# A nanobody against a MIP18 family-like protein

The starting design is a nanobody that sits against a short helix at the C-terminal end of its target, a MIP18 family-like domain-containing protein from Bacillaceae. Every structure and change in binding described here is predicted; none is measured.

Target sequence: MDKQDIYKMLEEVKEPMLGVDIVNLGLVYEVSVKNDHDVEIVMTTRNENCMLADYIALSAREHLTDQMKGLEHIDIKMVSAPKWTKDRMTRYAKFLLDL

Starting nanobody: QVQLQESGGGLVQAGGSLRLSCAASGNISSLNSMGWYRQAPGKEREFVAAIYSDGDAFYADSVKGRFTISRDNAKNTVYLQMNSLKPEDTAVYYCASAGLRYWGQGTQVTVSS

Predicted starting complex, target first:
């Protein structure tokens, strides 16, 4: 598997307040695949809401575990820097949000 | 209120082309961007392409290089030129406004092999 496979699965994980996926919102900063079965993901939230961060991290881990057989370790790091801004959204996310 | 009306659907052989139109009417001054979705039988509705009033356009990976979205602001109409059609493109195609507030009723596109 490669990081594009991970990104495709993460596009199915929605941010709960906006209903738009975390990839198109620009919440996924980095994906690394190691040894073909270990994944590190660096993510953020739209604000410094710890409960939202925990929810998104759990949702991403559960979705990857459910959809991708062969993953042995999923390390999700929630970071507060660099700060997320709306300019990180793709044009598709902005279309969905009428921005 | 905004009304969206699709046209241009039909039956075409694989490798062929079709051009869809979406005409917007009503209180259209609030519309910034418009786009196309499609829904194949038994599948969820999926994004195809969208275009902003300034002509900035973007596409789903599955149609990049084959489909082109454009708009005529004077006619408040958005077009989807579909080239190199495949049976997998068979679906009802829906026009939608940004935020998915307004939808057309759909036009059937059927691509035979």
């Amino acid at each position: 598997m490669d990081k594009q496979d991970i990104y495709k699965m993460l596009e199915e994980v929605k941010e709960p307040m906006l209903g738009v996926d975390i990839v198109n919102l620009g919440l996924v900063y980095e994906v690394s695949v190691k040894n073909d079965h270990d994944v590190e993901i660096v993510m953020t939230t739209r604000n410094e809401n710890c409960m939202l961060a925990d929810y998104i991290a759990l949702s991403a881990r559960e979705h990857l575990t459910d959809q991708m057989k062969g993953l042995e370790h999923i390390d999700i790091k929630m970071v507060s820097a660099p700060k997320w801004t709306k300019d990180r959204m793709t044009r598709y996310a902005k279309f969905l949000l009428d921005l | 209120q905004v009304q969206l009306q699709e046209s241009g659907g039909g039956l075409v052989q694989a490798g062929g082309s079709l051009r869809l139109s979406c005409a917007a009417s009503g209180n259209i001054s609030s519309l910034n961007s418009m786009g196309w979705y499609r829904q194949a039988p038994g599948k969820e509705r999926e994004f195809v392409a969208a275009i902003y009033s300034d002509g900035d356009a973007f596409y789903a990976d599955s149609v990049k290089g084959r489909f082109t979205i454009s708009r005529d602001n004077a006619k408040n109409t958005v077009y989807l030129q579909m080239n190199s059609l495949k049976p997998e493109d068979t679906a009802v195609y829906y026009c939608a406004s940004a935020g998915l507030r307004y939808w057309g009723q759909g036009t059937q596109v059927t691509v035979s092999s």

Numbering runs sequentially along each chain and follows no antibody scheme.

The binder surrounds the target's Phe95 with Ser33 from CDR1, Ala50 and Phe58 from CDR2, Ala98 from CDR3, and the framework's Tyr37 and Phe47. Its Tyr37, Phe47 and Phe58 also meet the target's Tyr92, while its Asp56 forms a salt bridge with the target's Arg91. In CDR3, Gly99 makes a backbone hydrogen bond to target Phe95, and Leu100 rests on target Leu96.

Each step makes one or two swaps in the parent, the best binder so far, and is compared with it.

## The loops around the target helix

How is binding affected by changing asparagine 32 to isoleucine and alanine 57 to tryptophan? Very negatively, the prediction says. In the parent, CDR1's Asn32 grazes target Leu99, and the backbone of CDR2's Ala57 hydrogen-bonds to target Arg91. The variant has no reliable pose. A bulky tryptophan might disturb that bond, but either swap could be responsible.

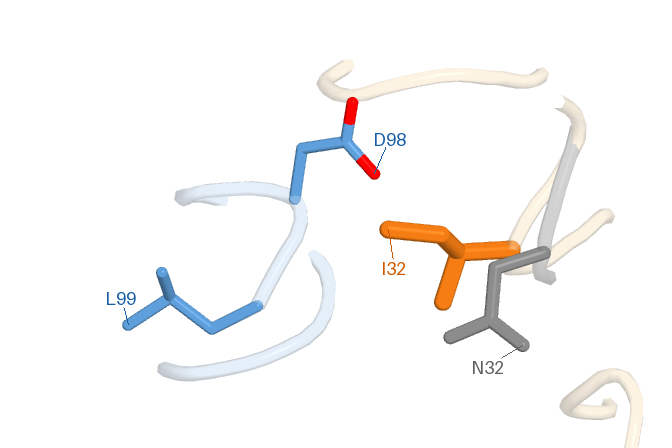
Asparagine 32 to isoleucine, overlaid on the parent's pose near target Asp98 and Leu99, with the old side chain gray, the new one orange and target residues blue. Only one of the repeated predictions is pictured each time, with dashes for its possible hydrogen bonds; a bond that most other predictions lack is treated as absent in the text.

What does tyrosine 52 to valine, in CDR2, do to affinity? It sharply lowers the predicted affinity. The tyrosine only brushes the target's Arg91, Lys94, Phe95 and Leu99, yet with valine no convincing complex forms. A short, branched side chain probably cannot cover the surface that a ring reaches.

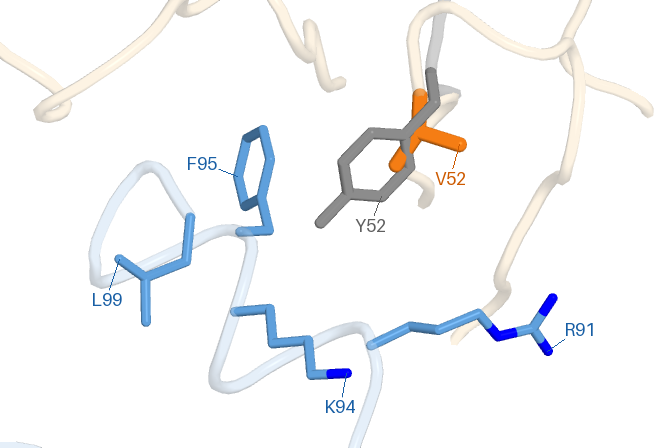
Tyrosine 52 to valine, overlaid on the parent's pose beside target Arg91, Lys94, Phe95 and Leu99.

Would a variant with alanine 57 to tryptophan and glycine 99 to isoleucine bind better or worse than the parent? Far worse, as modelled. Both original residues bond through their backbones, to target Arg91 and Phe95 respectively, and the variant's placement is uncertain. Large side chains may hinder the close approach such bonds need.

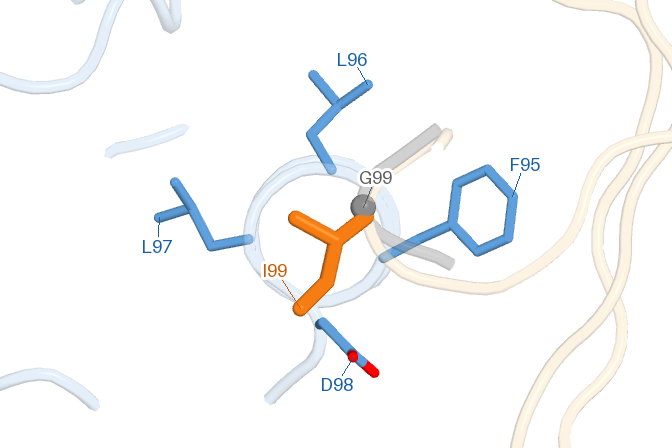
Glycine 99 to isoleucine, overlaid on the parent's pose near target Phe95, Leu96, Leu97 and Asp98.

Suppose we change serine 33 to leucine and tyrosine 52 to histidine, and claim that binding stays about equal. True or false? False; the variant is predicted to bind far worse, and finds no dependable pose. Leucine may crowd target Phe95 where the little serine fits, or the smaller, more polar histidine may stand in poorly for tyrosine.

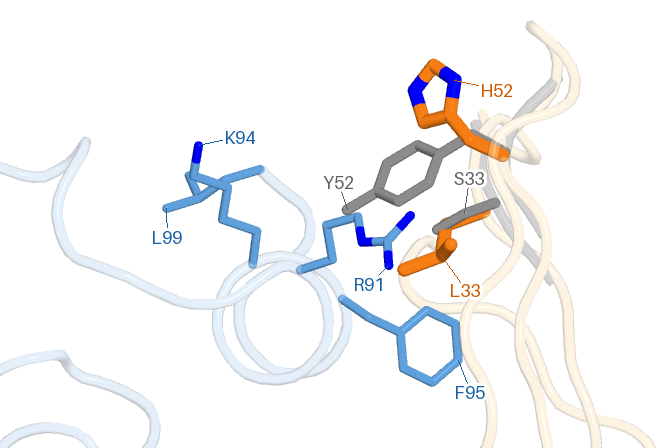
Tyrosine 52 to histidine and serine 33 to leucine, overlaid on the parent's pose with target Arg91, Lys94, Phe95 and Leu99.

## CDR2 beside the target's Arg91 and Tyr92

Do aspartate 56 to proline and phenylalanine 58 to tyrosine weaken or strengthen the association? They greatly weaken the computed association, leaving the binder's position unresolved. Proline removes the charge that pairs with target Arg91 and constrains the backbone. Tyrosine adds a hydroxyl to a ring lying against target Arg91, Tyr92 and Phe95.

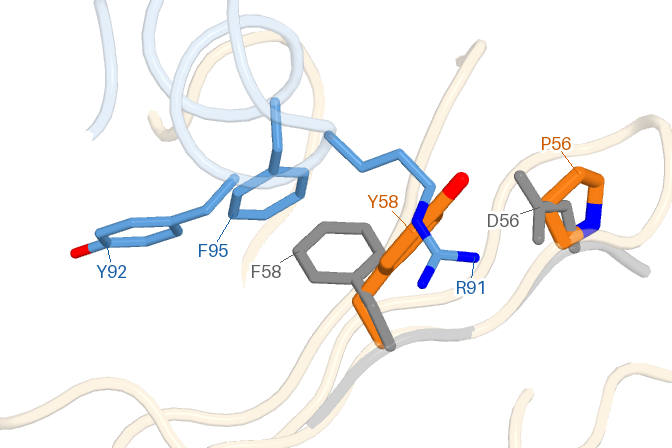
Phenylalanine 58 to tyrosine and aspartate 56 to proline, overlaid on the parent's pose near target Arg91, Tyr92 and Phe95.

Is the nanobody a worse binder after phenylalanine 58 to tyrosine alone? Yes, it is expected to bind worse. The new ring still packs against target Tyr92 but no longer against Arg91 or Phe95, and the binder's Phe47 also loses its hold on Phe95. The hydroxyl seems to unsettle the aromatic cluster. The loss is milder than in the previous step, suggesting that the proline did harm of its own.

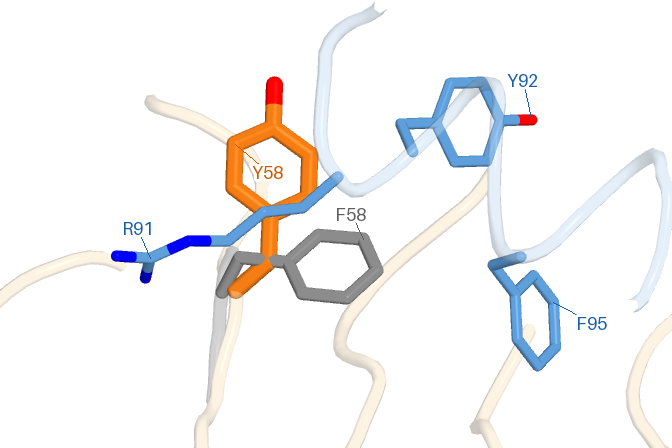
Phenylalanine 58 to tyrosine, with target Arg91, Tyr92 and Phe95.

How does binding respond to phenylalanine 58 to leucine together with alanine 98 to asparagine? Very poorly, in the model, which gives no trustworthy pose. Both original side chains lie against target Phe95. Leucine gives up a flat aromatic face, and asparagine brings a larger, polar group to a greasy spot, so either could explain the loss.

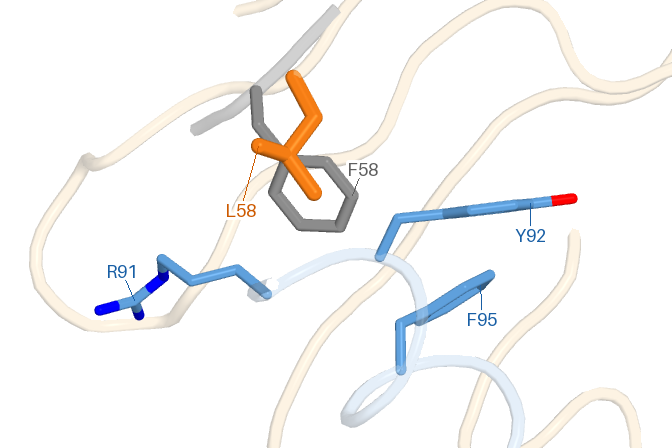
Phenylalanine 58 to leucine, with target Arg91, Tyr92 and Phe95.

## The rim around the target's Phe95

What does alanine 98 to glycine do to affinity? It raises the predicted affinity. The alanine packs against target Phe95 and Asp98, which glycine hardly reaches. Elsewhere, though, the binder's Leu100 gains packing on Phe95, and its Tyr52 gains a hydrogen bond to the backbone of target Leu99. Removing a methyl group may let CDR3 settle more comfortably around the helix. This variant becomes the parent.

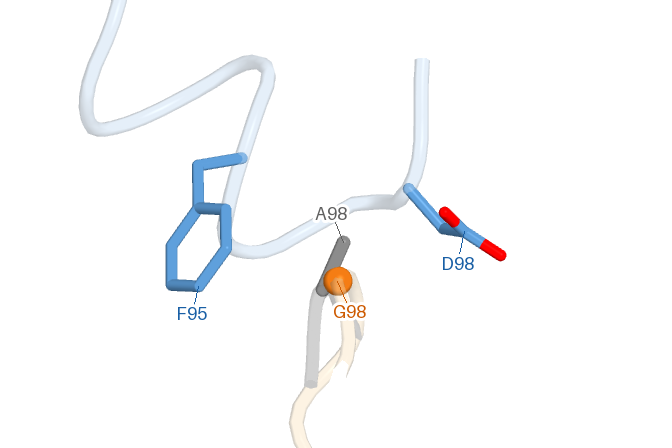
Alanine 98 to glycine, with target Phe95 and Asp98.

Would methionine 34 to leucine, in CDR1, bind better or worse than the new parent? Neither; the prediction is about the same. Both hydrophobic side chains make only glancing contact with target Phe95, so the interface has little to gain or lose. The parent keeps its methionine.

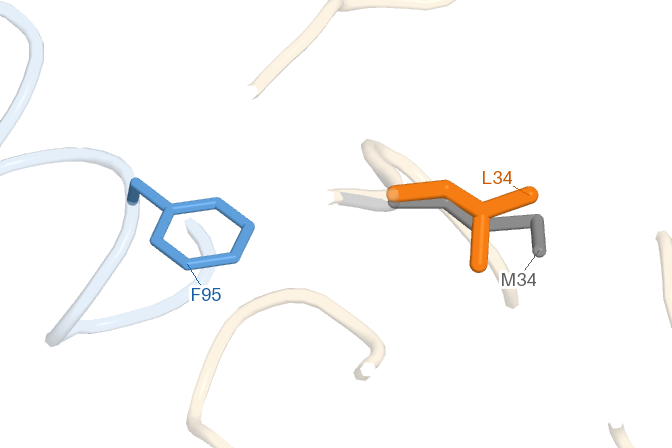
Methionine 34 to leucine, with target Phe95.

True or false: asparagine 32 to lysine plus tyrosine 52 to phenylalanine leaves binding about equal? False; the variant is predicted to bind better. In the current parent, Asn32 hydrogen-bonds to the target backbone at Leu99, and Tyr52 does so at Phe95 and Leu99. Those bonds go. Phe52 instead packs against target Arg91, Lys94 and Phe95, while Lys32 lightly touches target Asp98 and Leu99.

Closer nonpolar packing may outweigh the lost bonds, and lysine's charge may suit the acidic end of the target, but neither swap can be credited alone. Both are carried forward.

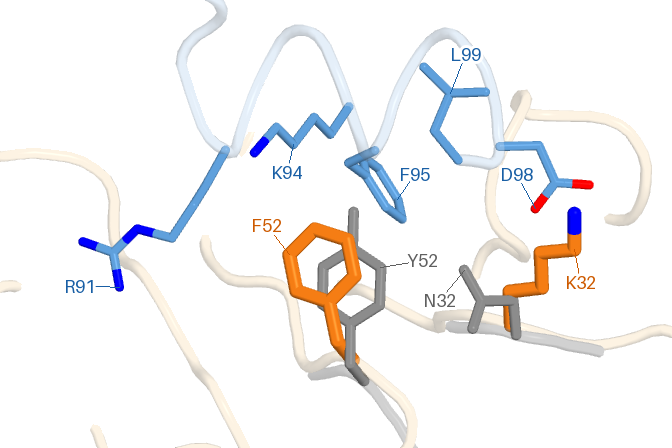
Tyrosine 52 to phenylalanine and asparagine 32 to lysine, with target Arg91, Lys94, Phe95, Asp98 and Leu99.

Does phenylalanine 52 to tryptophan weaken or strengthen the association? It weakens the modelled association. Tryptophan keeps the same packing partners and even adds a hydrogen bond to the backbone of target Leu99. However, the binder's Phe58 loses its packing on target Phe95. The larger ring apparently makes room for itself at a neighbor's expense.

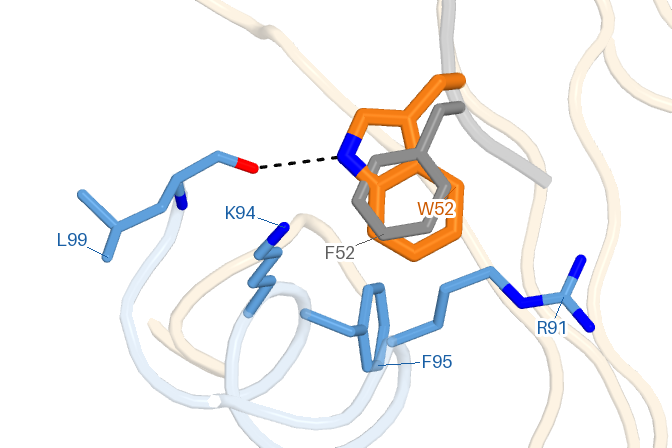
Phenylalanine 52 to tryptophan, with target Arg91, Lys94, Phe95 and Leu99.

## Polar contacts and the CDR3 backbone

Is the nanobody a worse binder after aspartate 56 to asparagine? Yes, by prediction. The salt bridge with target Arg91 becomes an ordinary hydrogen bond. Since the two side chains are nearly the same shape, the negative charge is probably what matters.

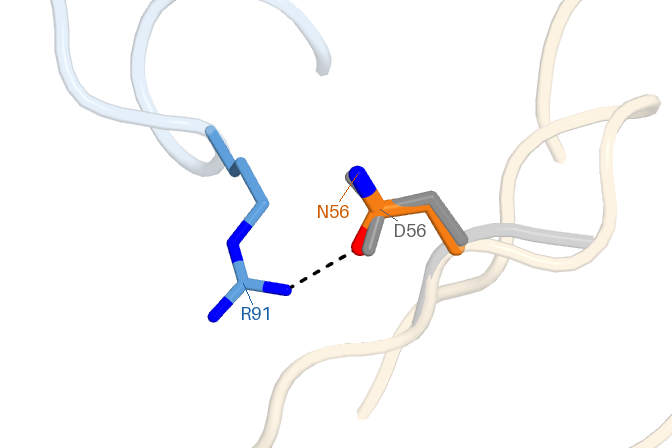
Aspartate 56 to asparagine, with target Arg91.

How is binding affected by glycine 99 to arginine? Negatively, according to the calculation. The backbone hydrogen bond to target Phe95 survives, so the contacts do not explain the loss. Glycine may simply adopt this loop shape more easily than a residue with a side chain.

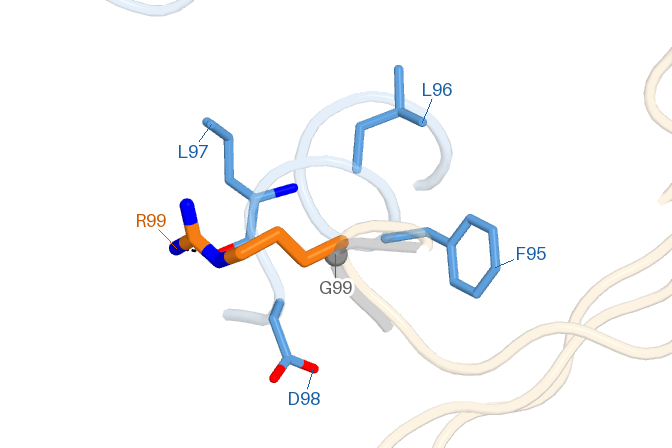
Glycine 99 to arginine, with target Phe95, Leu96, Leu97 and Asp98.

What do phenylalanine 58 to serine and glycine 99 to leucine do to affinity? They lower the expected affinity steeply, and no credible pose remains. Serine removes the ring that covers target Arg91, Tyr92 and Phe95, while leucine adds bulk where CDR3 meets the target backbone. Either could be enough.

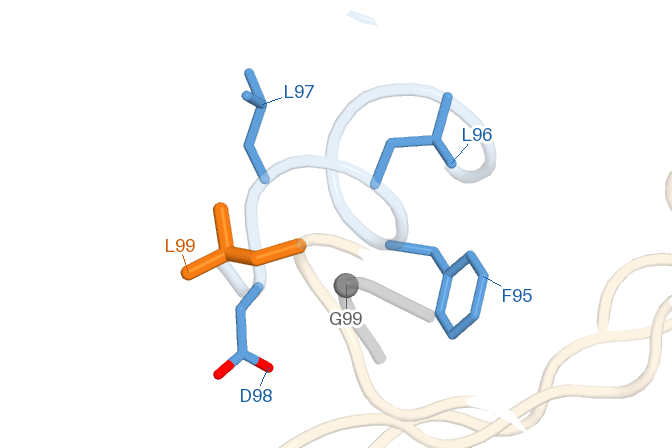
Glycine 99 to leucine, with target Phe95, Leu96, Leu97 and Asp98.

Would serine 97 to isoleucine bind better or worse than the parent? Far worse, the model indicates. The serine just skims target Phe95, and isoleucine makes no lasting contact with the target. The binder's Gly99 loses its backbone bond to Phe95, and new hydrogen bonds from Lys32 and Ser33 to target Asp98 do not compensate. Branched bulk at the base of CDR3 probably shifts the loop.

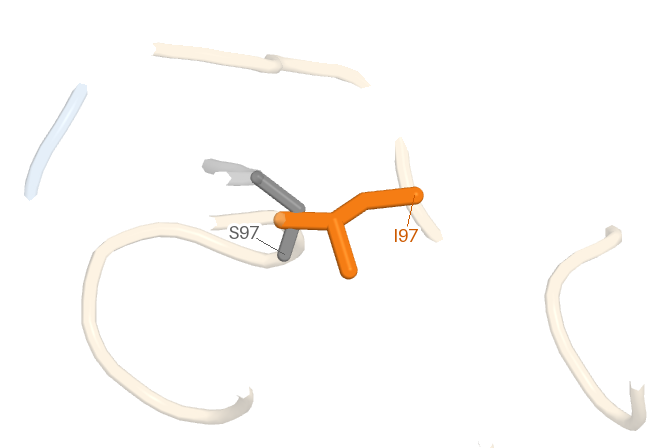
Serine 97 to isoleucine, with no target residue close enough to be drawn.

## The surface beneath the target's aromatic rings

Glycine 35 to valine and alanine 50 to leucine leave binding about equal: true or false? False; predicted binding is far worse. Gly35 in CDR1 lies at the edge of contact with target Phe95, and Ala50 packs against it. The variant cannot be placed with confidence. These small residues probably leave a hollow for the ring, which one or both replacements fill.

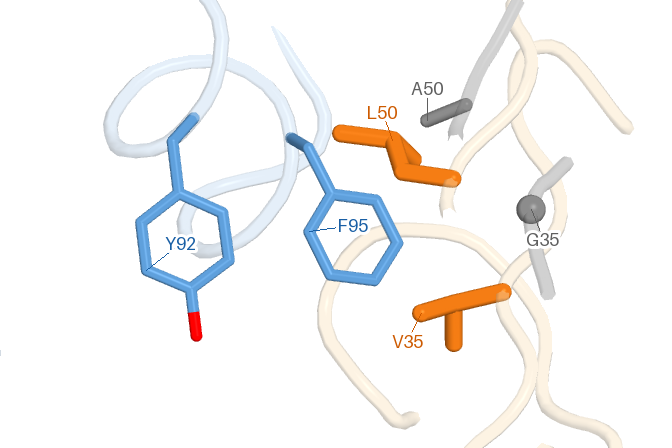
Alanine 50 to leucine and glycine 35 to valine, with target Tyr92 and Phe95.

Does phenylalanine 58 to tyrosine weaken or strengthen the association in the present parent? It again weakens the predicted association. The ring keeps target Arg91 and Tyr92 but loses Phe95, and the binder's Tyr37 loses its hydrogen bond to Tyr92. The binder gains a bond from Lys32 to the backbone of target Asp98 and packing of Asp56 on Arg91, apparently not enough to compensate. In both backgrounds, the hydroxyl costs this ring its contact with Phe95.

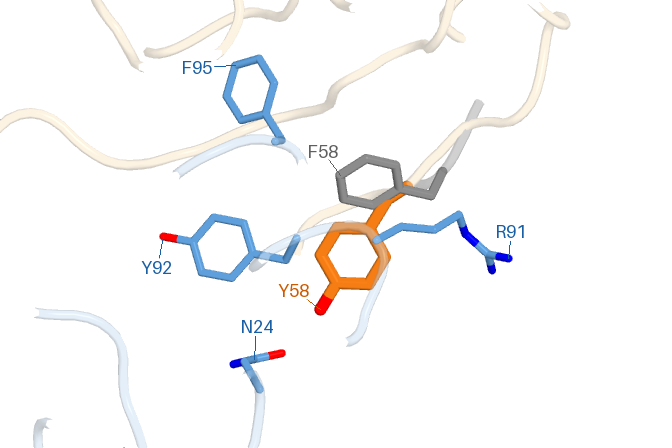
Phenylalanine 58 to tyrosine, with target Asn24, Arg91, Tyr92 and Phe95.

## The interface as a whole

The best design carries three swaps: asparagine 32 to lysine, tyrosine 52 to phenylalanine and alanine 98 to glycine. It is predicted to bind far better than the starting nanobody, though its modelled interface is only moderately certain.

Final nanobody: QVQLQESGGGLVQAGGSLRLSCAASGNISSLKSMGWYRQAPGKEREFVAAIFSDGDAFYADSVKGRFTISRDNAKNTVYLQMNSLKPEDTAVYYCASGGLRYWGQGTQVTVSS

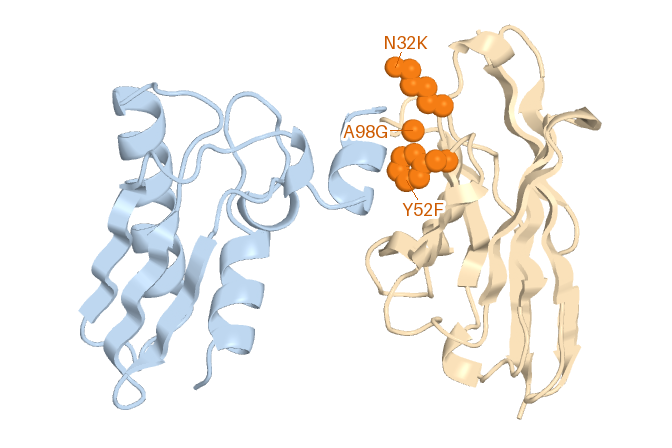
The whole final complex, with the target pale blue, the binder pale orange and the side chains that differ from the start as orange spheres.

The predictions favor a binder that encloses the target's Phe95 and Tyr92. Its Tyr37, Phe47, Phe52 and Phe58 supply aromatic walls, and Leu100 covers target Phe95 and Leu96. Phenylalanine is preferred to tyrosine at binder position 58 and to tryptophan at 52, where it arrives together with Lys32.

Between those walls, the predictions favor small residues: Ser97, Gly98 and Gly99 in CDR3 and, on the weaker evidence of paired swaps, Ser33, Gly35, Ala50 and Ala57. At the edges, they favor a negative charge at binder position 56 for target Arg91, and the final model also pairs the binder's Arg101 with target Asp98.

They disfavor added bulk in CDR3 or beneath the target's Phe95, loss of the ring at binder position 52, and extra hydrogen bonds that come at the cost of packing on Phe95 or of its backbone bond to the binder's Gly99.